# Designing a minibinder against a DUF493 domain protein

The surface covered by this binder is a stretch of β-sheet, with its neighbouring loops, helices and C-terminal tail, on a DUF493 domain-containing protein from Flavobacteriales. It presents hydrophobic side chains bordered by lysines and polar groups. The binder, a helical protein of 64 residues, initially meets it mostly through its second and third helices.

Target sequence: MTPKENPEEFYSRFQEQLKESQEWPGPFMFKFIIRGDDQKVAKLREIFEGTDAKYKLKNSSKKTFVSVSFLATMKNPASVIDLYKKASAIEGIITL

Starting binder: MSLPEILREAKRVMRENGVSGELSSLIYDIIAEESEKTAQRFFNNLVRKLEGGFSERLKPVISQ

Co-folded model of the target and the binder:
């Protein structure tokens, strides 16, 4: 059994990095990769429904994987972290 | 890091952690299309995922 990551430490450090990286509110680019699965893409879009996100898909060369991008105006680092946490619950997702 | 350095390091880290072929090319491409600042963020998160057991999530889950 693989030890679970320490997600609280990661998100805390990530939040601090976000505070330092730009002004808030401000634009933020989310990118996710999943195995090609329309239901997982739909789950991601549902998570971002409350945002002004501009949405884009990019398939891998054999379409085994799809990159899903959201460019949205985010209020603060905590709101970014909330969306990352929700997206990370999707099985097999790669969150960048 | 500069964008060329980020991309070179991303390829190395992916290779060392079993991320190959189609997936590695996609990750490379989506990092490469971003500004240096955004690419750096994606790279940092990629490294953390791969070193924190991300590669195990990409492999079939095998009960032990």
């Amino acid at each position: 059994m693989t030890p679970k990551e320490n997600p609280e430490e990661f998100y805390s450090r990530f939040q601090e990095q976000l505070k330092e990286s730009q002004e808030w509110p401000g634009p933020f680019m989310f990118k996710f990769i999943i195995r090609g699965d329309d239901q997982k893409v739909a789950k991601l879009r549902e998570i971002f429904e409350g945002t002004d996100a501009k949405y884009k898909l990019k398939n891998s060369s054999k379409k085994t994987f799809v990159s899903v991008s959201f460019l949205a105006t985010m209020k603060n680092p905590a709101s970014v972290i909330d969306l990352y946490k929700k997206a990370s619950a999707i099985e097999g997702i790669i969150t960048l | 890091m500069s964008l060329p350095e980020i991309l070179r390091e991303a390829k190395r880290v992916m290779r060392e952690n079993g991320v190959s072929g189609e997936l590695s090319s996609l990750i490379y491409d989506i990092i490469a299309e971003e500004s240096e600042k955004t690419a750096q963020r994606f790279f940092n998160n990629l490294v953390r995922k791969l070193e924190g057991g991300f590669s195990e999530r990409l492999k079939p889950v095998i009960s032990q």

All structures and binding effects described here are computed, and none has been measured. Each variant is made from the running best, initially the starting binder, and compared with it. Substitutions always refer to the binder, and because they come in groups, their individual effects can only be inferred.

1. E22L, L23S and R41K alter both main helices. Binder Glu22 hydrogen-bonds to the target's Ser60–Thr64 loop, Leu23 touches target Ile33, Phe65 and Ile94, and Arg41 lies against target Phe14 and Phe28 while bonding to Met29 and Tyr84. Predicted affinity falls sharply. The variant cannot be placed reliably, so its contacts are unknown, though leucine could not make the glutamate's side-chain hydrogen bonds.

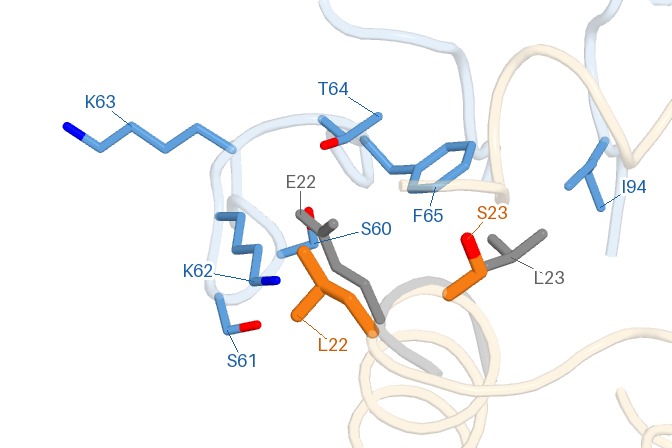
E22L and L23S laid onto the starting pose near target Ser60–Phe65 and Ile94, with old side chains gray, new ones orange and target residues blue. In every panel, a dashed line is a polar contact in that particular model; the text counts only contacts that most of the models share.

2. K37S and F42E change helix 3, where Lys37 bonds to the backbone of target Ser21 and Phe42 rests on target Met29, Lys31 and Leu96. The pair is predicted to be strongly deleterious. Ser37 makes no lasting contact, and Glu42 keeps only Lys31, forming a salt bridge that probably cannot repay the lost hydrophobic packing.

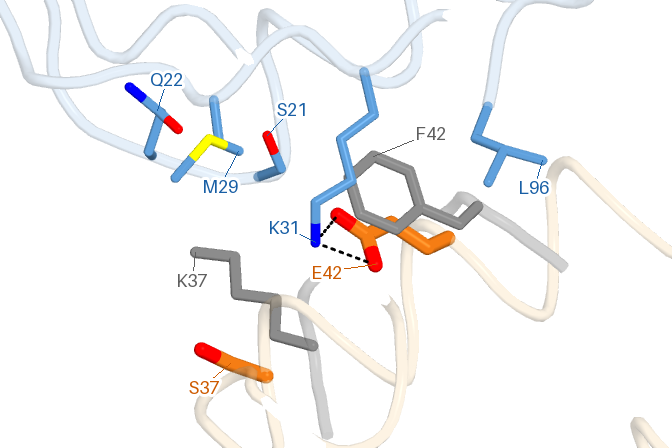
F42E and K37S with target Ser21, Met29, Lys31 and Leu96.

3. L26F and K49Q replace a helix 2 leucine touching target Ile33, Lys58, Ser60, Phe65 and Ser67, and a helix 3 lysine bonded to target Thr95. The variant comes out ahead in the prediction and becomes the running best. Phe26 adds target Asn59 and Val66, plausibly because a flat ring covers more of the sheet. Gln49 bonds to both the side chain and backbone of Thr95, which may also help.

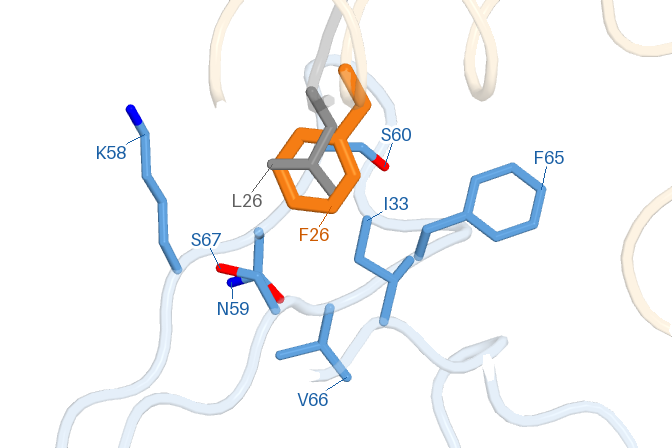
L26F with target Ile33, Lys58–Ser60 and Phe65–Ser67.

4. E22R, G52T and R57I replace the loop-binding glutamate, a glycine grazing target Lys4, and a helix 4 arginine bonded to the backbone of target Ser88. Predicted affinity is lower. Arg22 loses the loop hydrogen bonds and brings positive charge close to target Lys62. That likely outweighs the new packing of Thr52 on target Lys4 and Ile57 on target Ile94.

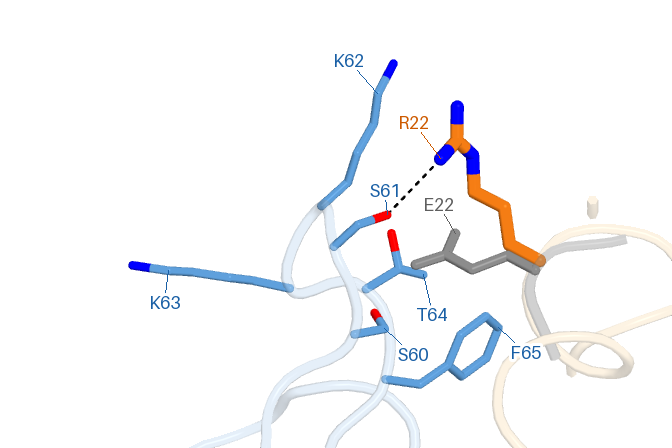
E22R beside target Ser60–Phe65.

5. G53E, S55R and V61L lie toward the binder's C-terminus. Gly53, in a loop, brushes target Glu5; in helix 4, Ser55 has no stable partner and Val61 meets target Arg35, Phe65 and Gly92. Predicted affinity rises, and all three are carried forward. Leu61 additionally reaches target Ile34 and Ile94, while Glu53 lies along target Lys4–Asn6 with a backbone bond to Glu5. Either could explain the gain more readily than Arg55, which remains unengaged.

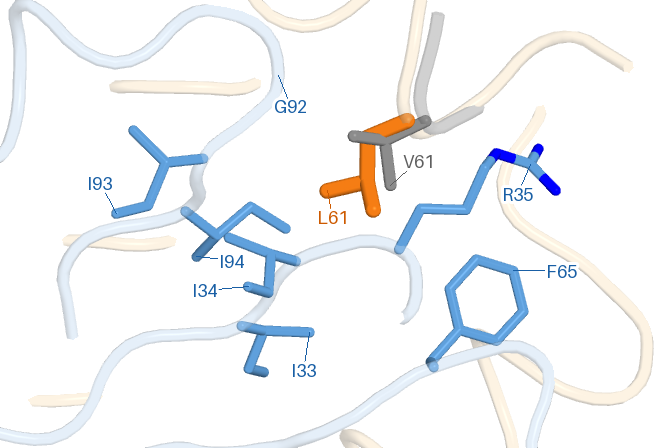
V61L with target Ile34, Arg35, Phe65, Gly92 and Ile94.

6. L23W, R41A and P60K come next. Binder Leu23 touches target Phe65, Pro60 touches target Glu91 and Gly92, and Arg41 crosses target Phe14 and Phe28 while bonding to the Met29 and Leu96 backbones. The variant comes out far behind in the prediction. Trp23 still reaches only Phe65, and neither Ala41 nor Lys60 holds a contact. Losing the arginine's combination of packing and hydrogen bonding is a likely cause.

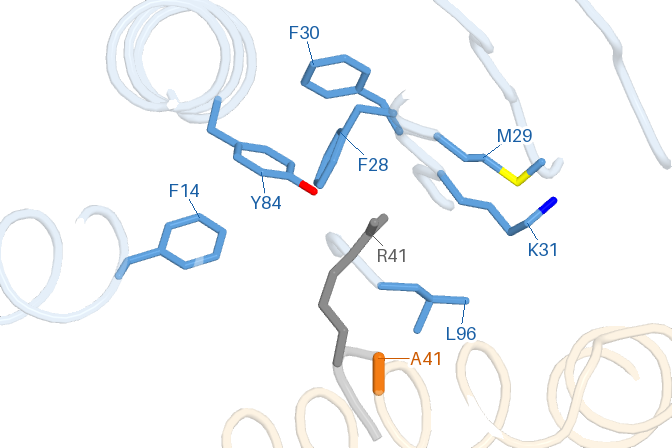
R41A with target Phe14, Phe28, Met29, Tyr84 and Leu96.

7. F26L and L61Q replace the binder's ring on the sheet and its leucine among target Ile34, Phe65 and Ile94. Together they are predicted to be deleterious. Leu26 retains only target Lys58, Ser60 and Phe65. Gln61 gains a hydrogen bond to target Arg35 but leaves its hydrophobic neighbours, so both sites appear to bury less nonpolar surface.

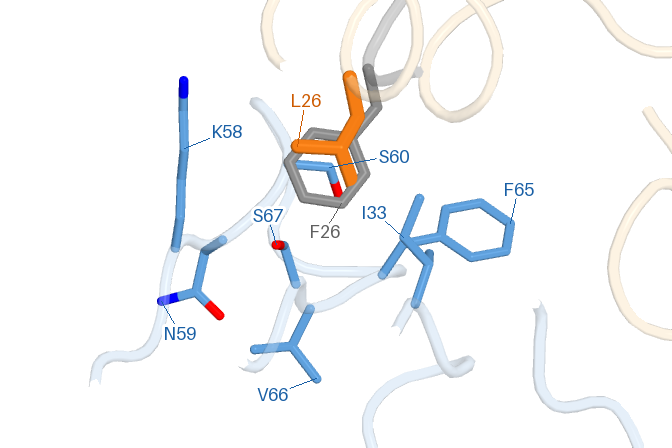
F26L with target Ile33, Lys58–Ser60 and Phe65–Ser67.

8. E22D, R41E and L61F act on the binder's contacts with the target's Ser60–Thr64 loop, Phe14 and Phe28, and the Ile34 patch, respectively. Predicted affinity is much lower. The shorter Asp22 still bonds to the loop but misses Thr64, and Phe61 touches only target Arg35 and Gly92. Glu41 merely grazes Phe28 and cannot donate the arginine's hydrogen bonds. All three may contribute.

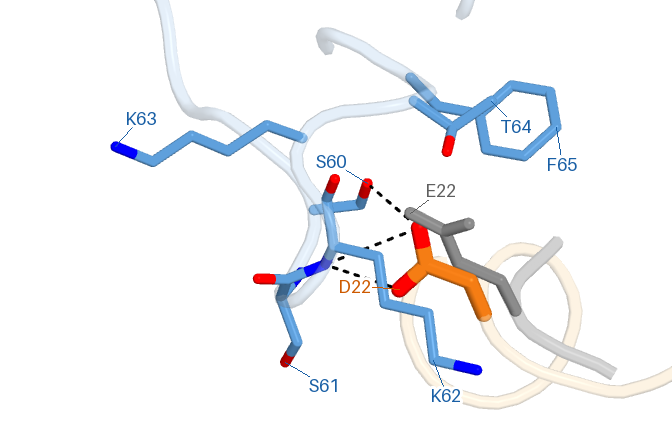
E22D beside target Ser60–Phe65.

9. F42Y, R48D and R57I are combined. Binder Phe42 sits on target Met29, Lys31 and Leu96; Arg48 contacts target Glu5, Phe10, Arg13 and Gln17; and Arg57 bonds to the backbones of target Ser88 and Ala89. Predicted affinity falls steeply. Asp48 forms a salt bridge with Arg13 but approaches the like charge of Glu5. Tyr42 loses Met29 and Ile57 loses both of those backbone bonds, so the cost may be shared.

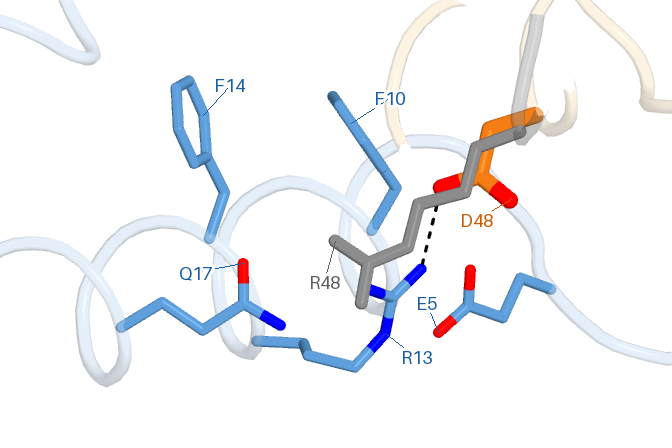
R48D with target Glu5, Phe10, Arg13 and Gln17.

10. K37H, F42W and E51W replace the helix 3 residues that bond to target Ser21, cover target Met29 and skim target Lys4, respectively. The set is predicted to be highly deleterious. Trp51 gains packing on target Thr2 and Lys4, but His37 scarcely reaches Ser21. Trp42 and binder Arg41 both lose Met29, suggesting that the larger ring disturbs this part of the interface.

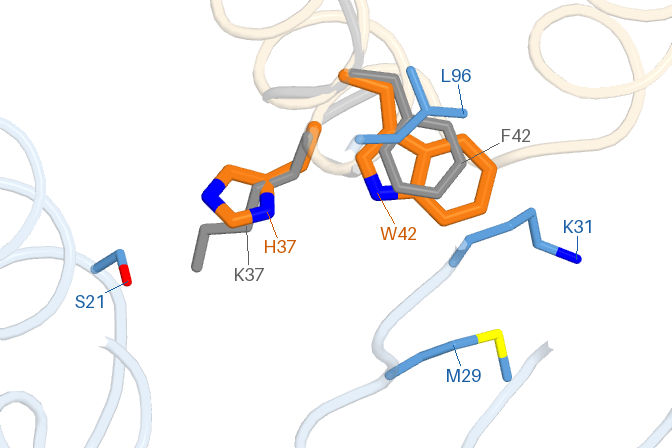
F42W and K37H with target Ser21, Met29, Lys31 and Leu96.

11. F26M, R57Y and L58I exchange the ring on the sheet, the arginine bonded to target Ser88 and Ala89, and a leucine on target Ile94. This variant comes out behind in the prediction. Ile58 preserves its contact, but Met26 loses target Ile33 and Lys58, and Tyr57 keeps only a main-chain bond to target Gly92. Those losses are the likelier explanation.

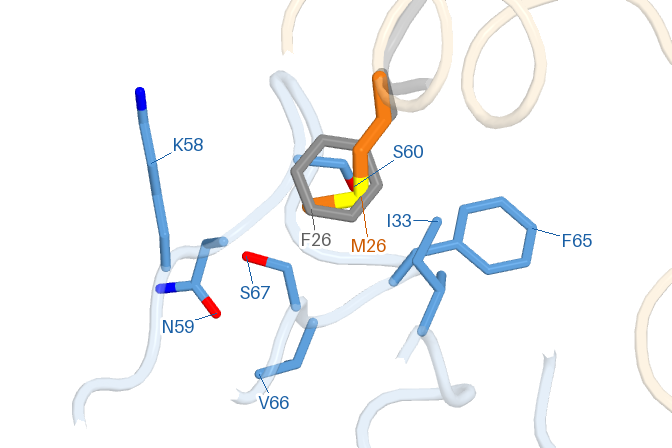
F26M with target Ile33, Lys58–Ser60 and Phe65–Ser67.

12. N44D, R48S and F54Q face the target's N-terminal region. Binder Asn44 has no consistent contact, Arg48 sits near the like-charged target Arg13, and Phe54 touches target Pro7, Phe10 and Tyr11. The combination is predicted to be beneficial and becomes the running best. Ser48 hydrogen-bonds to target Glu5 and Arg13, Asp44 lightly meets Arg13 and Gln17, and Gln54 retains only Pro7. Relief of charge repulsion may outweigh the lost aromatic packing.

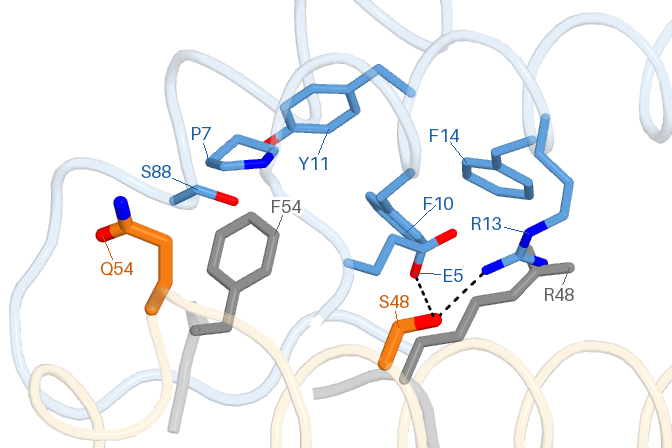
R48S and F54Q with target Glu5, Pro7, Phe10, Tyr11 and Arg13.

13. F26M, E33L and R55Q involve the ring on the sheet, a helix 2 glutamate paired with target Lys58, and an arginine just reaching target Lys4. Predicted affinity falls. Gln55 hydrogen-bonds to Lys4, which apparently does not compensate for Met26 missing target Ile33 and Leu33 giving up the salt bridge.

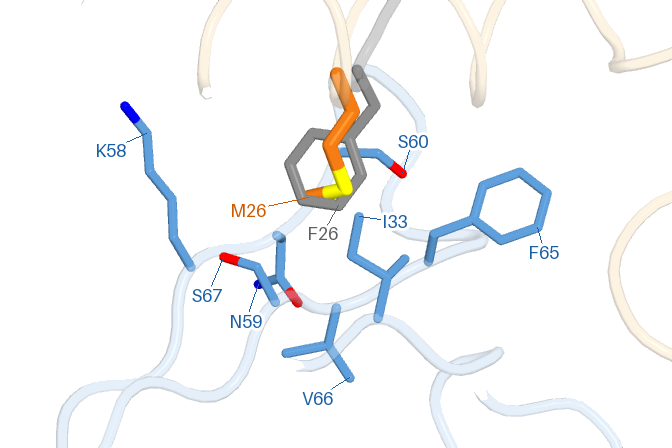
F26M beside target Ile33, Asn59, Ser60 and Phe65–Ser67.

14. E22D, F42Y and N45Y change the loop-binding glutamate, the phenylalanine on target Met29, and a helix 3 asparagine touching target Phe10 and Leu96. The result is lower predicted affinity. Tyr45 adds target Phe14, Tyr84 and Thr95, but Asp22 misses target Thr64, Tyr42 misses Met29, and binder Arg41 loses its bonds to the target backbone. The extra bulk may crowd that arginine.

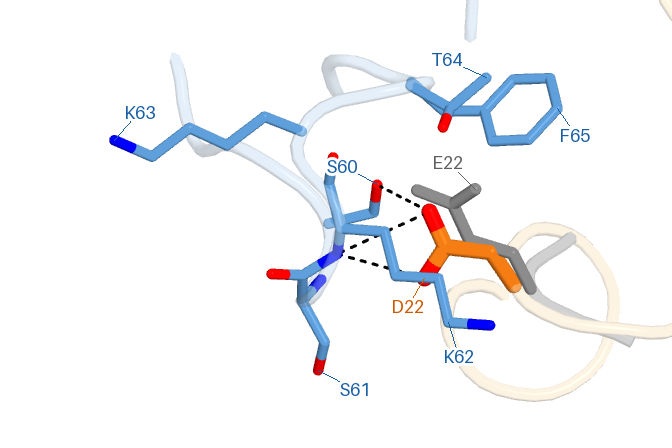
E22D with target Ser60, Ser61, Lys62, Thr64 and Phe65.

15. L23F, F26L and Q49M replace two helix 2 residues touching target Phe65, and the glutamine bonded to target Thr95. In the prediction, the variant comes out far behind. Phe23 adds target Ile33 and Ile94, but Leu26 loses target Asn59, Phe65 and Val66, and Met49 keeps only Ile94. Thinner packing at position 26 and the missing Thr95 bonds probably both matter.

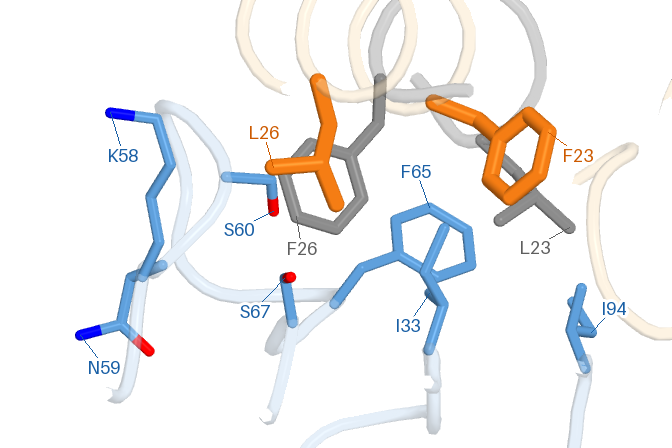
F26L and L23F with target Ile33, Lys58–Ser60, Phe65, Ser67 and Ile94.

16. G21D, E51Q and P60N affect a loop glycine without a regular partner, a glutamate grazing target Lys4, and the proline on target Glu91 and Gly92. The set is predicted to be roughly neutral, and the running best stays. Asp21 and Gln51 add no contacts. Asn60 loses the proline's packing but keeps its backbone bond to target Arg35, suggesting that this packing matters little.

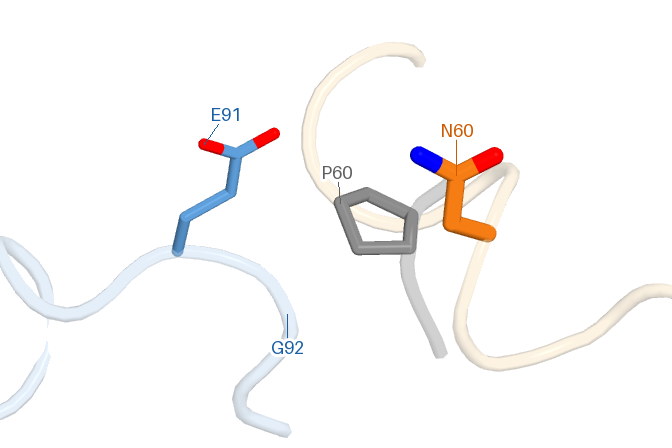
P60N with target Glu91 and Gly92.

17. E34D and E51D shorten binder glutamates that only brush the target, the first at Met29 and Lys31 and the second at Lys4, while R57F replaces the arginine bonded to target Ser88 and Ala89. Predicted affinity is far lower. Both aspartates remain marginal, and Phe57 keeps only the main-chain bond to target Gly92. The lost arginine bonds are the clearest candidate, though the contacts hardly explain so large a drop.

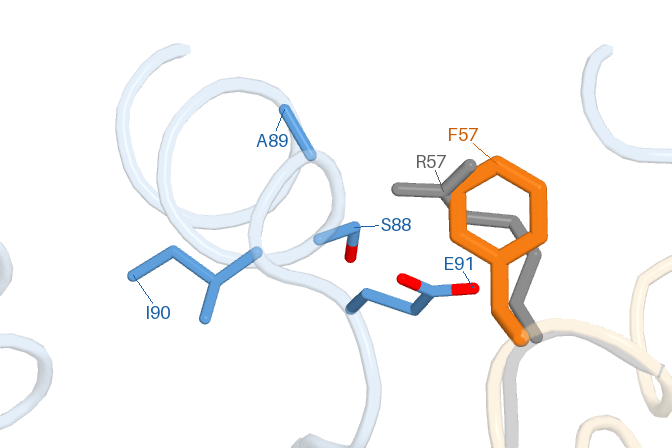
R57F with target Ser88–Glu91.

18. R41F and Q49H replace the arginine linking the backbones of target Met29 and Leu96, and the glutamine on target Thr95. The pair is predicted to be strongly deleterious. His49 preserves the glutamine's contacts, while Phe41 lies against target Phe14, Leu18 and Phe28 without hydrogen bonds. Hydrophobic contact alone therefore seems insufficient at position 41.

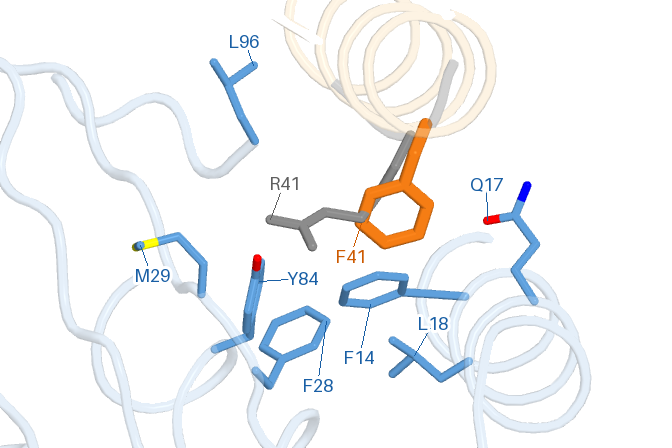
R41F with target Phe14, Leu18, Phe28, Met29 and Leu96.

The best design overall is variant 12, which carries L26F, N44D, R48S, K49Q, G53E, F54Q, S55R and V61L. Its predicted affinity is far higher than the starting binder's, and its interface is modelled with confidence.

Final binder: MSLPEILREAKRVMRENGVSGELSSFIYDIIAEESEKTAQRFFDNLVSQLEGEQRERLKPLISQ

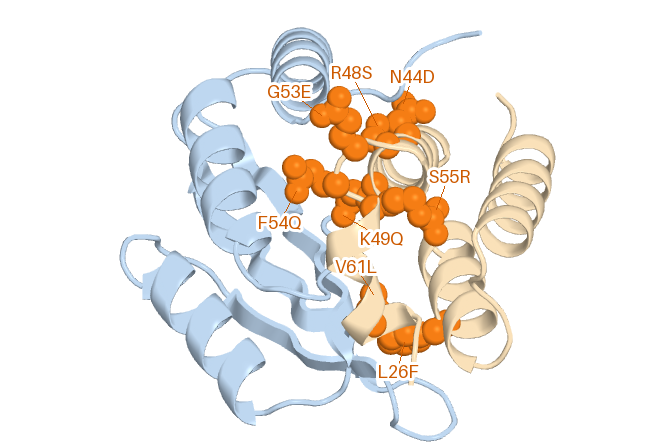
The final complex, with the target pale blue, the binder pale orange and side chains that differ from the start as orange spheres.

Against this target, the predictions favor hydrophobic side chains of a particular size: binder Phe26 across the sheet near target Ile33 and Phe65, Phe42 over target Met29 and Leu96, and Leu61 between target Ile34 and Ile94. Around them, they favor polar groups that reach the target's backbone. Binder Glu22 holds the Ser60–Thr64 loop, Arg41 links target Met29 and Leu96, Gln49 meets target Thr95, and Arg57 bonds to target Ser88 and Ala89. Near target Glu5 and Arg13, a small neutral residue such as binder Ser48 can bond to both charges.

The predictions disfavor variants that shorten Glu22 or remove its negative charge, replace Arg41 or Arg57, give up the ring at position 26, or put a charged or larger side chain at position 42. No substitution is tested alone, so these preferences remain inferences, firmest where several variants agree. In these models, extra packing elsewhere does not make up for losing the hydrogen bonds of binder Glu22, Arg41 or Arg57 to the target's backbone.